# Designing a minibinder against an Asp23/Gls24 family protein

An exposed strand bordered by loops and a helix poses a mixed chemical problem. A binder must satisfy backbone hydrogen-bonding groups, cover nonpolar side chains and accommodate charges that water already solvates well. Here that surface belongs to an Asp23/Gls24 family protein from Pseudonocardiales, and the partner is an 89-residue minibinder. Every structure and binding effect described is predicted by computation, not measured.

Target sequence: MTQPDVDRIAAAVLACPLVAGLHGGRFGEAATYLPGRRVAGIRVTATEVFVHVTGRYPATVRQIGDAVQACAGTHTADLPLTVTVEDLDLPTVQPGPTPPSPVKEPSP

Starting binder: SNYFFFQHLSPSMALLFVLAVLYRRGKPVSDKLLEEVAKELSKISGKSEYLEALKSYSKKEKESLKRKARVNPKIENFEEAEKIADKLQ

Folding the sequences together gives this model.
């Protein structure tokens, strides 16, 4: 059985339209360590490949998972692929109605 | 229900989804509300990981979560988050 090609998996995931990026986990724990470098967001075990992503709004978690399976699932050397959504890339500006603001919030 | 929706979400995402539902329902987003969400998620999961994650978050991380929740995303398909939000009404 050949080993999964982590770089091919990463490239396929990043090409996926519902994915905004790979995500290394909150503490960087989701990564593959290679000679002299680190690939964030991909872990390979003897039995499974784990991919951690920032998903792209308005895609659902199921849609993101299915898309990553479709984009990267052929590069896993037939190991099952598990997708975790670590974050969502949400729009930062949605110009809605601009209500009169009698009092500004003192904090978020 | 069990907490199977946690199988595909990080703790930060689970917190975000419940917080966003509560914001959509009219609750102001605050550190207090975030702590209440973390408590409920820890209770449902039987683990302290949401409270411990929250305690370990930097000020920037907490502000990022709260800002994302206040964008008022139309996050349809997060039925488990709505069930959890129901318990915090």
């Amino acid at each position: 059985m050949t080993q999964p090609d982590v770089d091919r998996i990463a490239a396929a995931v990043l090409a996926c339209p519902l994915v905004a990026g790979l995500h290394g986990g909150r503490f960087g724990e989701a990564a593959t360590y290679l000679p002299g470098r680190r690939v964030a967001g991909i872990r390979v075990t003897a039995t499974e490949v784990f991919v951690h992503v920032t998903g792209r709004y308005p895609a659902t978690v199921r849609q993101i998972g299915d898309a990553v399976q479709a984009c990267a699932g052929t590069h896993t050397a037939d190991l099952p692929l598990t997708v975790t959504v670590e974050d969502l890339d949400l729009p930062t500006v949605q110009p809605g109605p601009t209500p009169p603001s009698p009092v500004k919030e003192p904090s978020p | 229900s069990n907490y199977f929706f946690f199988q595909h979400l990080s703790p930060s995402m689970a917190l975000l989804f419940v917080l966003a539902v509560l914001y959509r329902r009219g609750k102001p987003v605050s550190d207090k509300l975030l702590e209440e969400v973390a408590k409920e998620l820890s209770k449902i999961s039987g683990k302290s990981e949401y409270l411990e994650a929250l305690k370990s978050y930097s000020k920037k991380e907490k502000e990022s979560l709260k800002r994302k929740a206040r964008v008022n995303p139309k996050i349809e398909n997060f039925e488990e988050a709505e069930k959890i939000a129901d318990k915090l009404q």

In the starting model, binder H8 and S10 form backbone hydrogen bonds with target V85, while binder M13 lies across target residues V85 to L88. Binder E61 and K68 form salt bridges with target R26 and D87, respectively. Each trial modifies the current lead, the best design so far, and is judged against it. All substitutions are in the binder.

## The target's R26, V61 and Y57

Trial 1 makes E61Q, neutralizing the helix 4 glutamate that pairs with target R26. The substitution is predicted to strengthen binding and enters the current lead. The glutamine only grazes R26, but binder E76 gains contact with target V61 and a hydrogen bond to its backbone, which may outweigh the lost salt bridge.

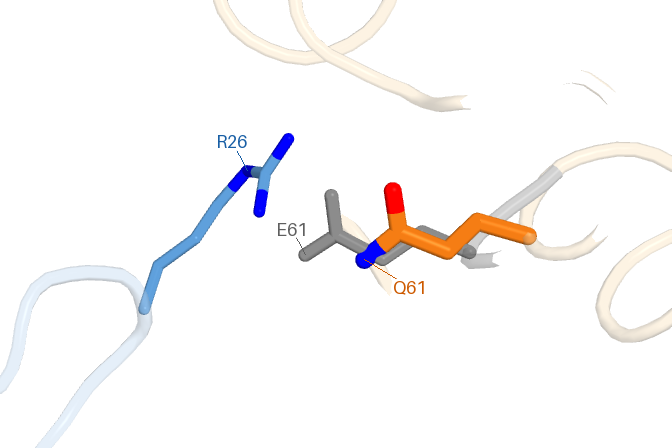
E61Q near target R26, with the old side chain in gray, the new one in orange and the target in blue. The close-ups each come from a single predicted structure, whose polar contacts are dashed; the description keeps to bonds found in a majority of the models.

In trial 2, F17E replaces a helix 1 ring that rests against target V61. Binding is predicted to weaken greatly, and the variant is dropped. No reliable bound arrangement emerges, perhaps because this lead holds the new charge too near a nonpolar surface.

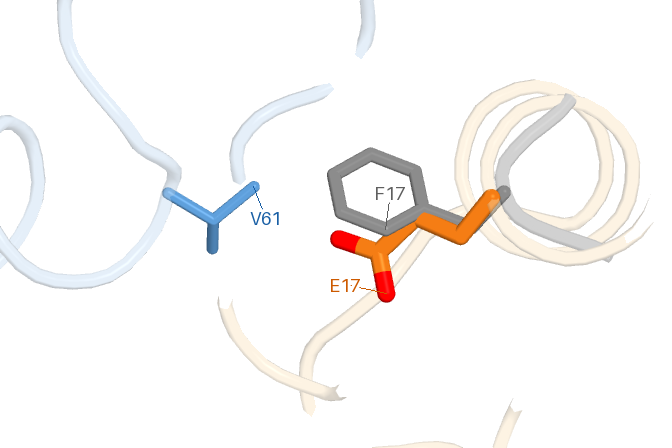
F17E beside target V61.

Trial 3 introduces P73K at a loop proline in contact with target Y57. This is predicted to weaken binding severely, so the current lead stands. The binder's placement becomes uncertain; in this sequence, the loop may depend on proline's rigidity.

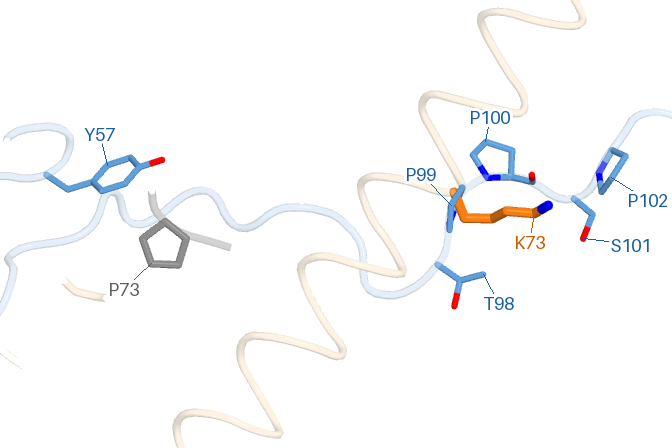
P73K overlaid on the earlier pose, with target Y57 and T98 to P102.

Trial 4 combines Y57W/R67S/F78W. Binder Y57 lies against target R26 and binder F78 against target V61, while binder R67 has no consistent partner. The set is predicted to weaken binding sharply and is discarded. The complex cannot be modelled with confidence. The larger rings may fit poorly, but this trial cannot separate their effects from that of the serine.

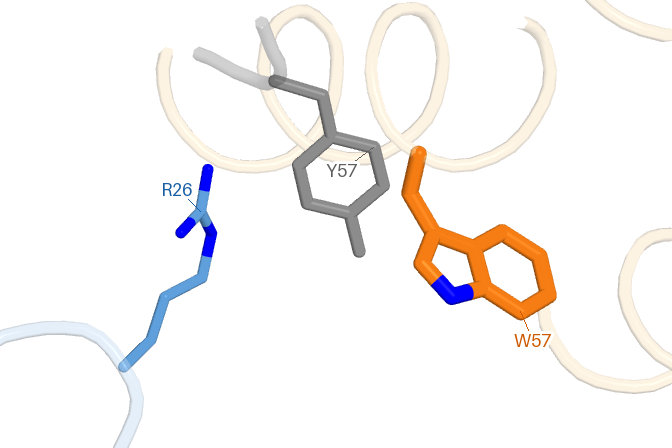
Y57W overlaid on the earlier pose, with target R26.

Trial 5 tests V71I/E76D. Binder V71 meets target P95, and binder E76 contacts target T60 and V61 while hydrogen-bonding to the backbone of V61 and R62. Predicted binding is much weaker, and neither substitution is kept. The isoleucine merely brushes target P91, as the aspartate does T60, suggesting that both positions lose their hold in this combination.

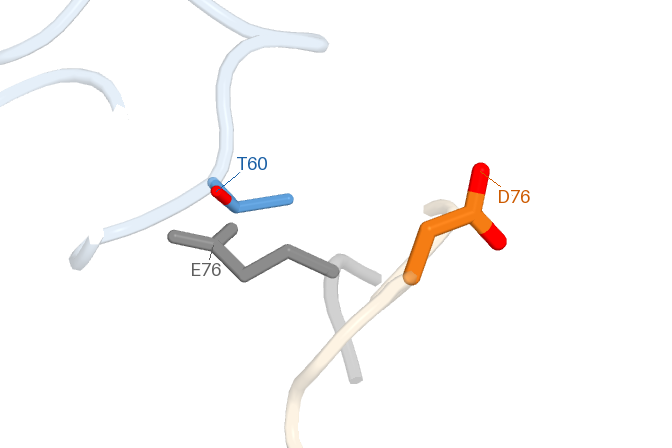
E76D near target T60, with the old binder overlaid on the new pose.

## The strand edge and its surroundings

Trial 6 makes M13L/A53S/S56G. Binder M13 spans target V85 to L88; in binder helix 3, A53 skims target R26 and S56 hydrogen-bonds to it. Together they are predicted to weaken binding greatly, leaving the current lead in place. The new serine bonds to R26, but the glycine does not, and the leucine loses target E86. The binder also shifts, parting its E76 from target V61. Any of these losses could contribute.

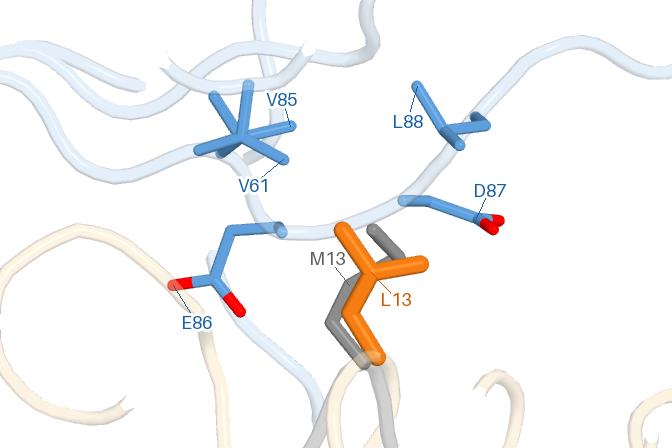
M13L with target V61 and V85 to L88.

Trial 7 isolates R67S, at a helix 4 position without a lasting target contact. A large weakening of binding is predicted, so arginine stays. Serine likewise finds no partner, and the binder moves on the target. Direct contacts do not explain the result, although this substitution could have sufficed for the loss in trial 4.

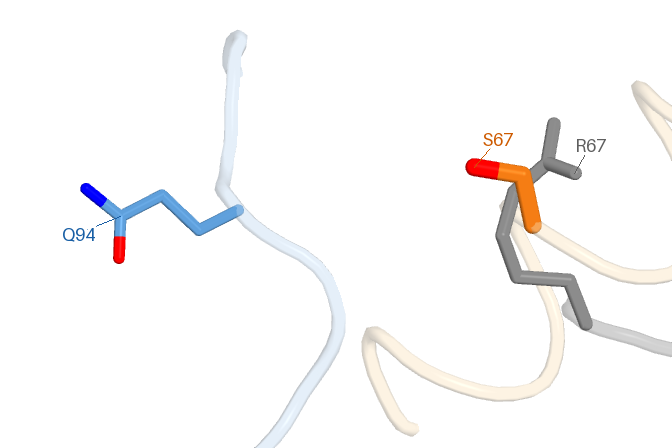
R67S with target Q94.

In trial 8, Q7E/L9V/K68R alters a glutamine that grazes target T84, a leucine against target V61, and a lysine that pairs with target D87 and leans on L90. The combination is predicted to weaken binding and is set aside. The valine and arginine keep those partners, the arginine adds a hydrogen bond to the backbone of target L88, and the glutamate skims the strand. However, the binder shifts and its M13 loses target V85, a possible source of the penalty.

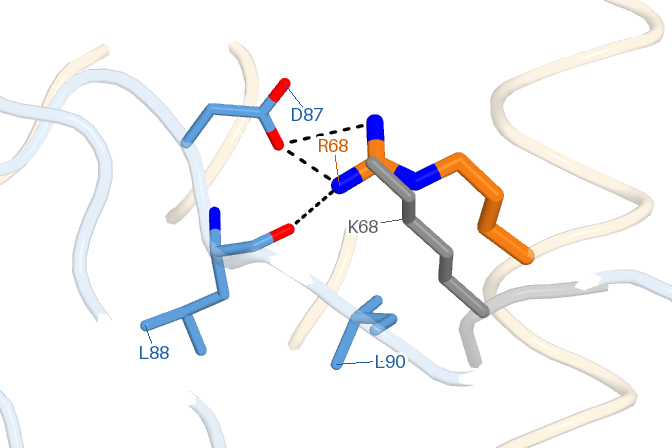
K68R with target D87, L88 and L90.

Trial 9, Q7E/H8L, changes the same glutamine along with the histidine that hydrogen-bonds to the backbone of target V83 and V85. Binding is predicted to weaken markedly, and the pair is rejected. The model offers no dependable placement. Leucine's side chain cannot hydrogen-bond, which may loosen the strand pairing, though the added charge could also matter.

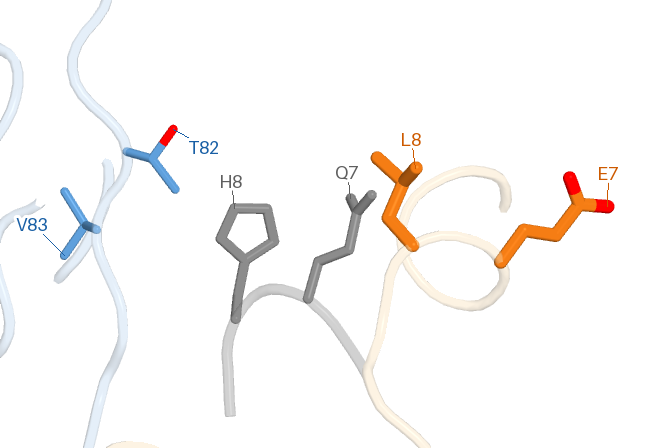
Q7E/H8L overlaid on the earlier pose, with target T82 and V83.

Trial 10 applies S10N/Y57F to the serine bonded to the backbone of target V85 and E86 and the tyrosine against target R26. These substitutions are predicted to weaken binding greatly and are not retained. The bound geometry is unresolved. Asparagine may crowd the strand, or the tyrosine hydroxyl may be missed.

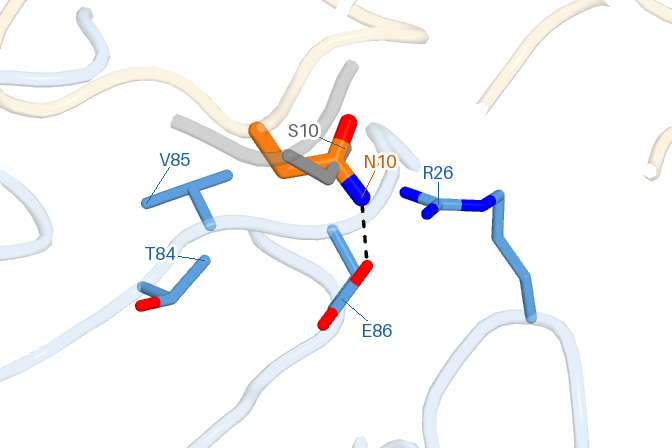
S10N with target R26, T84, V85 and E86.

Trial 11 makes L9F/P73S, at loop residues touching target V61 and Y57, respectively. The prediction is of much weaker binding, and the current lead is unchanged. With no trustworthy complex to inspect, crowding by the ring and loosening of the proline loop both remain plausible.

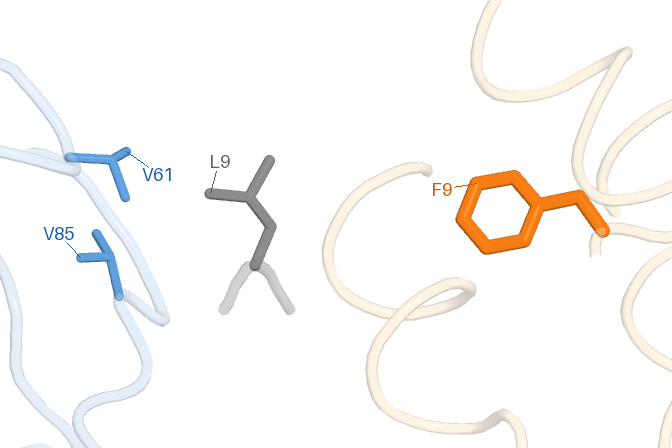
L9F overlaid on the earlier pose, with target V61 and V85.

## The target's helix and neighboring loops

Trial 12 shortens two glutamates through E76D/E80D. Binder E76 engages target T60 to R62, whereas binder E80, in helix 5, has no regular contact. The pair is predicted to weaken binding severely and is dropped. Binder D76 touches and hydrogen-bonds to T60 but lacks the backbone bonds to V61 and R62. Reduced reach may be responsible, as may aspartate's poorer helix-forming tendency at position 80.

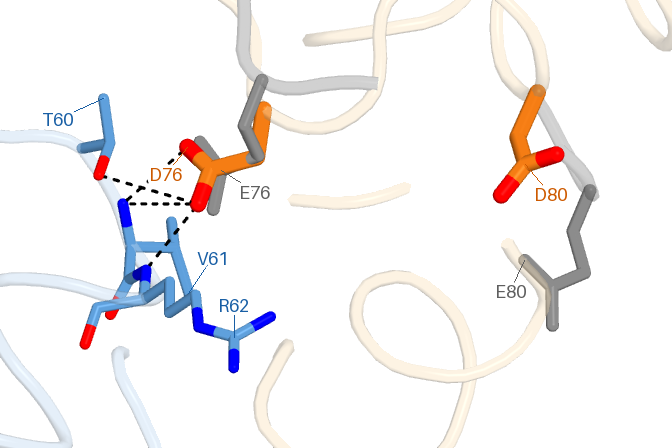
E76D/E80D with target T60, V61 and R62.

Trial 13 combines Q61E/V71E/K74N. The glutamine lightly contacts target R26, the valine rests on target P95, and the lysine brushes target Y57. This set is predicted to strengthen binding and becomes the current lead, reversing trial 1. The R26 salt bridge returns, binder E71 meets target V93, and the asparagine still only brushes Y57. As the binder repositions, its F17 reaches target L88 and its N72 reaches target L90, although its M13 loses target E86. The benefit may lie in this overall fit; no single substitution can be credited.

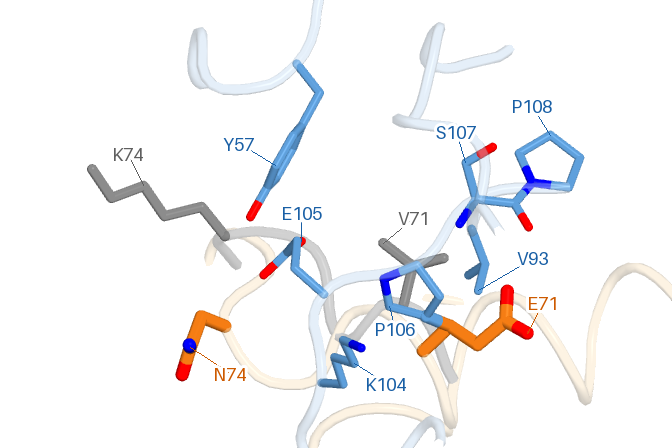
V71E/K74N with target Y57, V93 and K104 to P108.

Trial 14 brings together F17E/P73K. In the current lead, the phenylalanine contacts target V61 and L88, and the proline has no persistent partner. Binding is predicted to strengthen, and both are carried forward, although each was strongly unfavorable alone in an earlier lead. The glutamate only grazes V61, while binder K73 hydrogen-bonds through its backbone to target Y57. The binder shifts again: its R67 and K68 bond to the backbone of target L90 and L88, respectively, and its M13 regains target E86. These gains may outweigh the nonpolar contacts surrendered. The reversal could reflect cooperation between the substitutions or the setting created by trial 13.

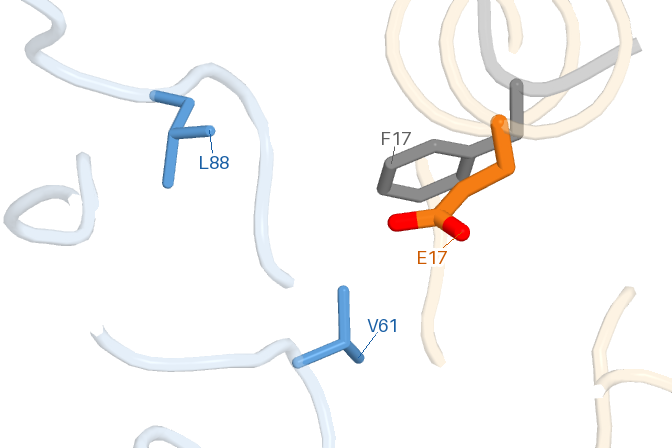
F17E with target V61 and L88.

## The V85 backbone and the R26 and Y57 loops

Trial 15 makes S10W, at the serine bonded to target V85 and E86. It is predicted to weaken binding greatly, so serine remains. The binder has no well-defined placement, probably because an indole cannot fit where the two backbones approach so closely.

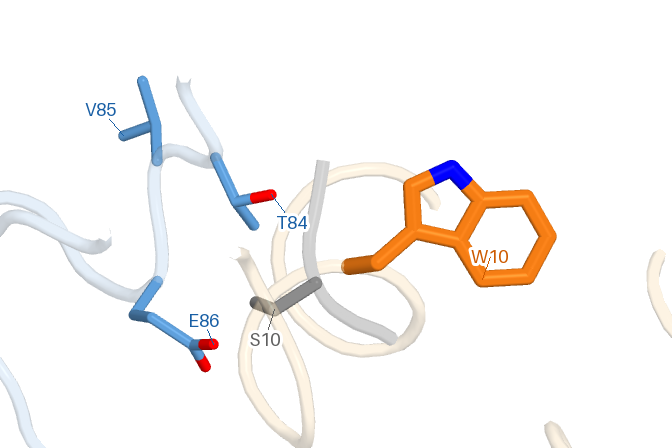
S10W overlaid on the earlier pose, with target T84, V85 and E86.

In trial 16, Y57D exchanges the ring lying against target R26 for a carboxylate. Predicted binding weakens sharply, and tyrosine is kept. The aspartate forms a salt bridge with R26, and binder S12 and A53 also engage that arginine, but binder S56 loses its hydrogen bonds to it. The ring may hold R26 in an arrangement that charge pairing cannot reproduce.

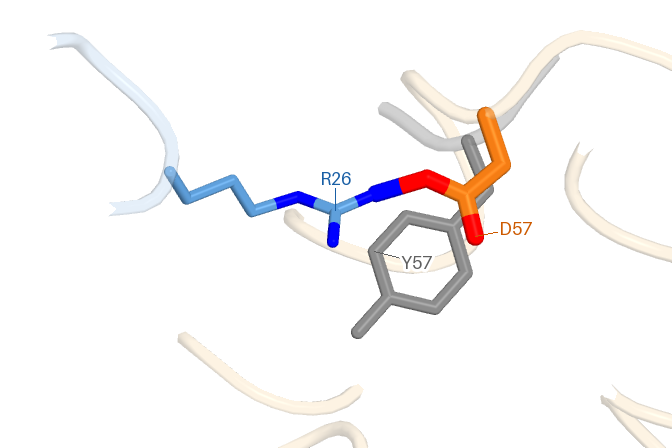
Y57D beside target R26.

Trial 17 tests H8N/M13L/E76D. The histidine bonds to target V83 and V85, the methionine covers target V85 to L88, and the glutamate now hydrogen-bonds to target T60 and pairs with R62. The set is predicted to weaken binding severely and is discarded. Leucine preserves the methionine's contacts, but asparagine loses V83, and aspartate trades the salt bridge for bonds to the target backbone. Binder R67 and E71 also release target L90, so the cost may be spread across several sites.

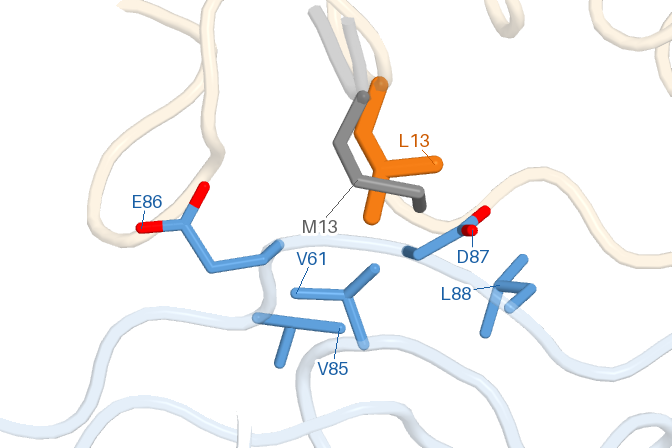
M13L alongside target V61 and V85 to L88.

Trial 18 makes Y57S/K73Y/F78Y, at loop residues that engage target R26, Y57 and V61, respectively. A large weakening of binding is predicted, and the current lead stands. The serine hydrogen-bonds to R26, but binder Y73 scarcely reaches target Y57, binder Y78 has no stable contact, and binder R67 and E71 lose target L90. Lost aromatic contacts plausibly contribute, though the effects cannot be separated.

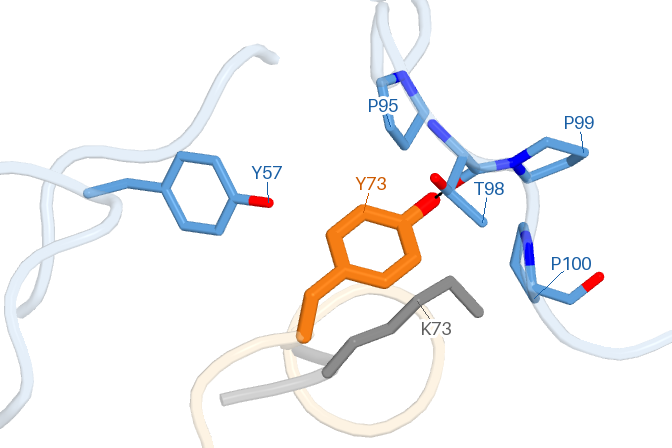
K73Y with target Y57, P95 and T98 to P100, the old binder overlaid on the new pose.

## The interface as a whole

The best design is that of trial 14, which differs from the start by F17E/V71E/P73K/K74N. It is predicted to bind much more strongly than the starting binder, and its interface is modelled with confidence.

Final binder: SNYFFFQHLSPSMALLEVLAVLYRRGKPVSDKLLEEVAKELSKISGKSEYLEALKSYSKKEKESLKRKARENKNIENFEEAEKIADKLQ

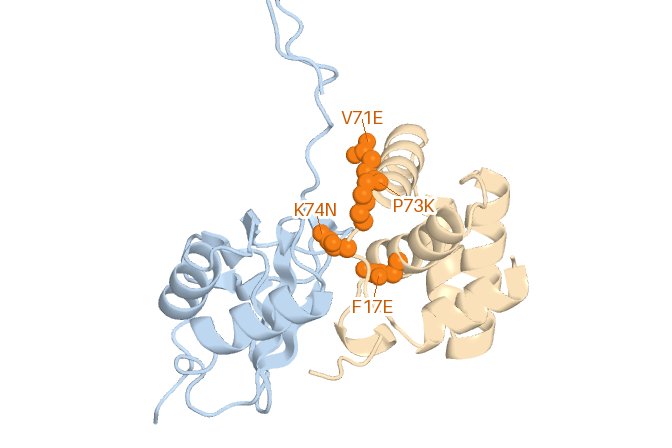
The final complex, with the target in pale blue, the binder in pale orange and side chains that differ from the start as orange spheres.

The predictions favor a binder that pairs with the target backbone around V85, using histidine at binder position 8 and a small serine at 10, with methionine at 13 lying along the strand. Target R26 is best met by binder Y57's ring and S56's hydrogen bonds, while the salt bridge from binder E61 appears dispensable in some settings. Nonpolar binder L9 and F78 cover target V61, and the long acidic E76 reaches target T60 and R62. Binder R67 and K68, both long and basic, join E71 in holding target D87 to L90, and binder residues 72 to 74 engage target Y57 and P58.

The predictions disfavor bulk at binder position 10, aspartate at 57 and serine at 67. Every variant carrying M13L or E76D also fares poorly, though neither is tested alone. Glutamate at 17 and lysine at 73 are favored together in a binder carrying E61, E71 and N74, and should not be assumed to help outside that setting.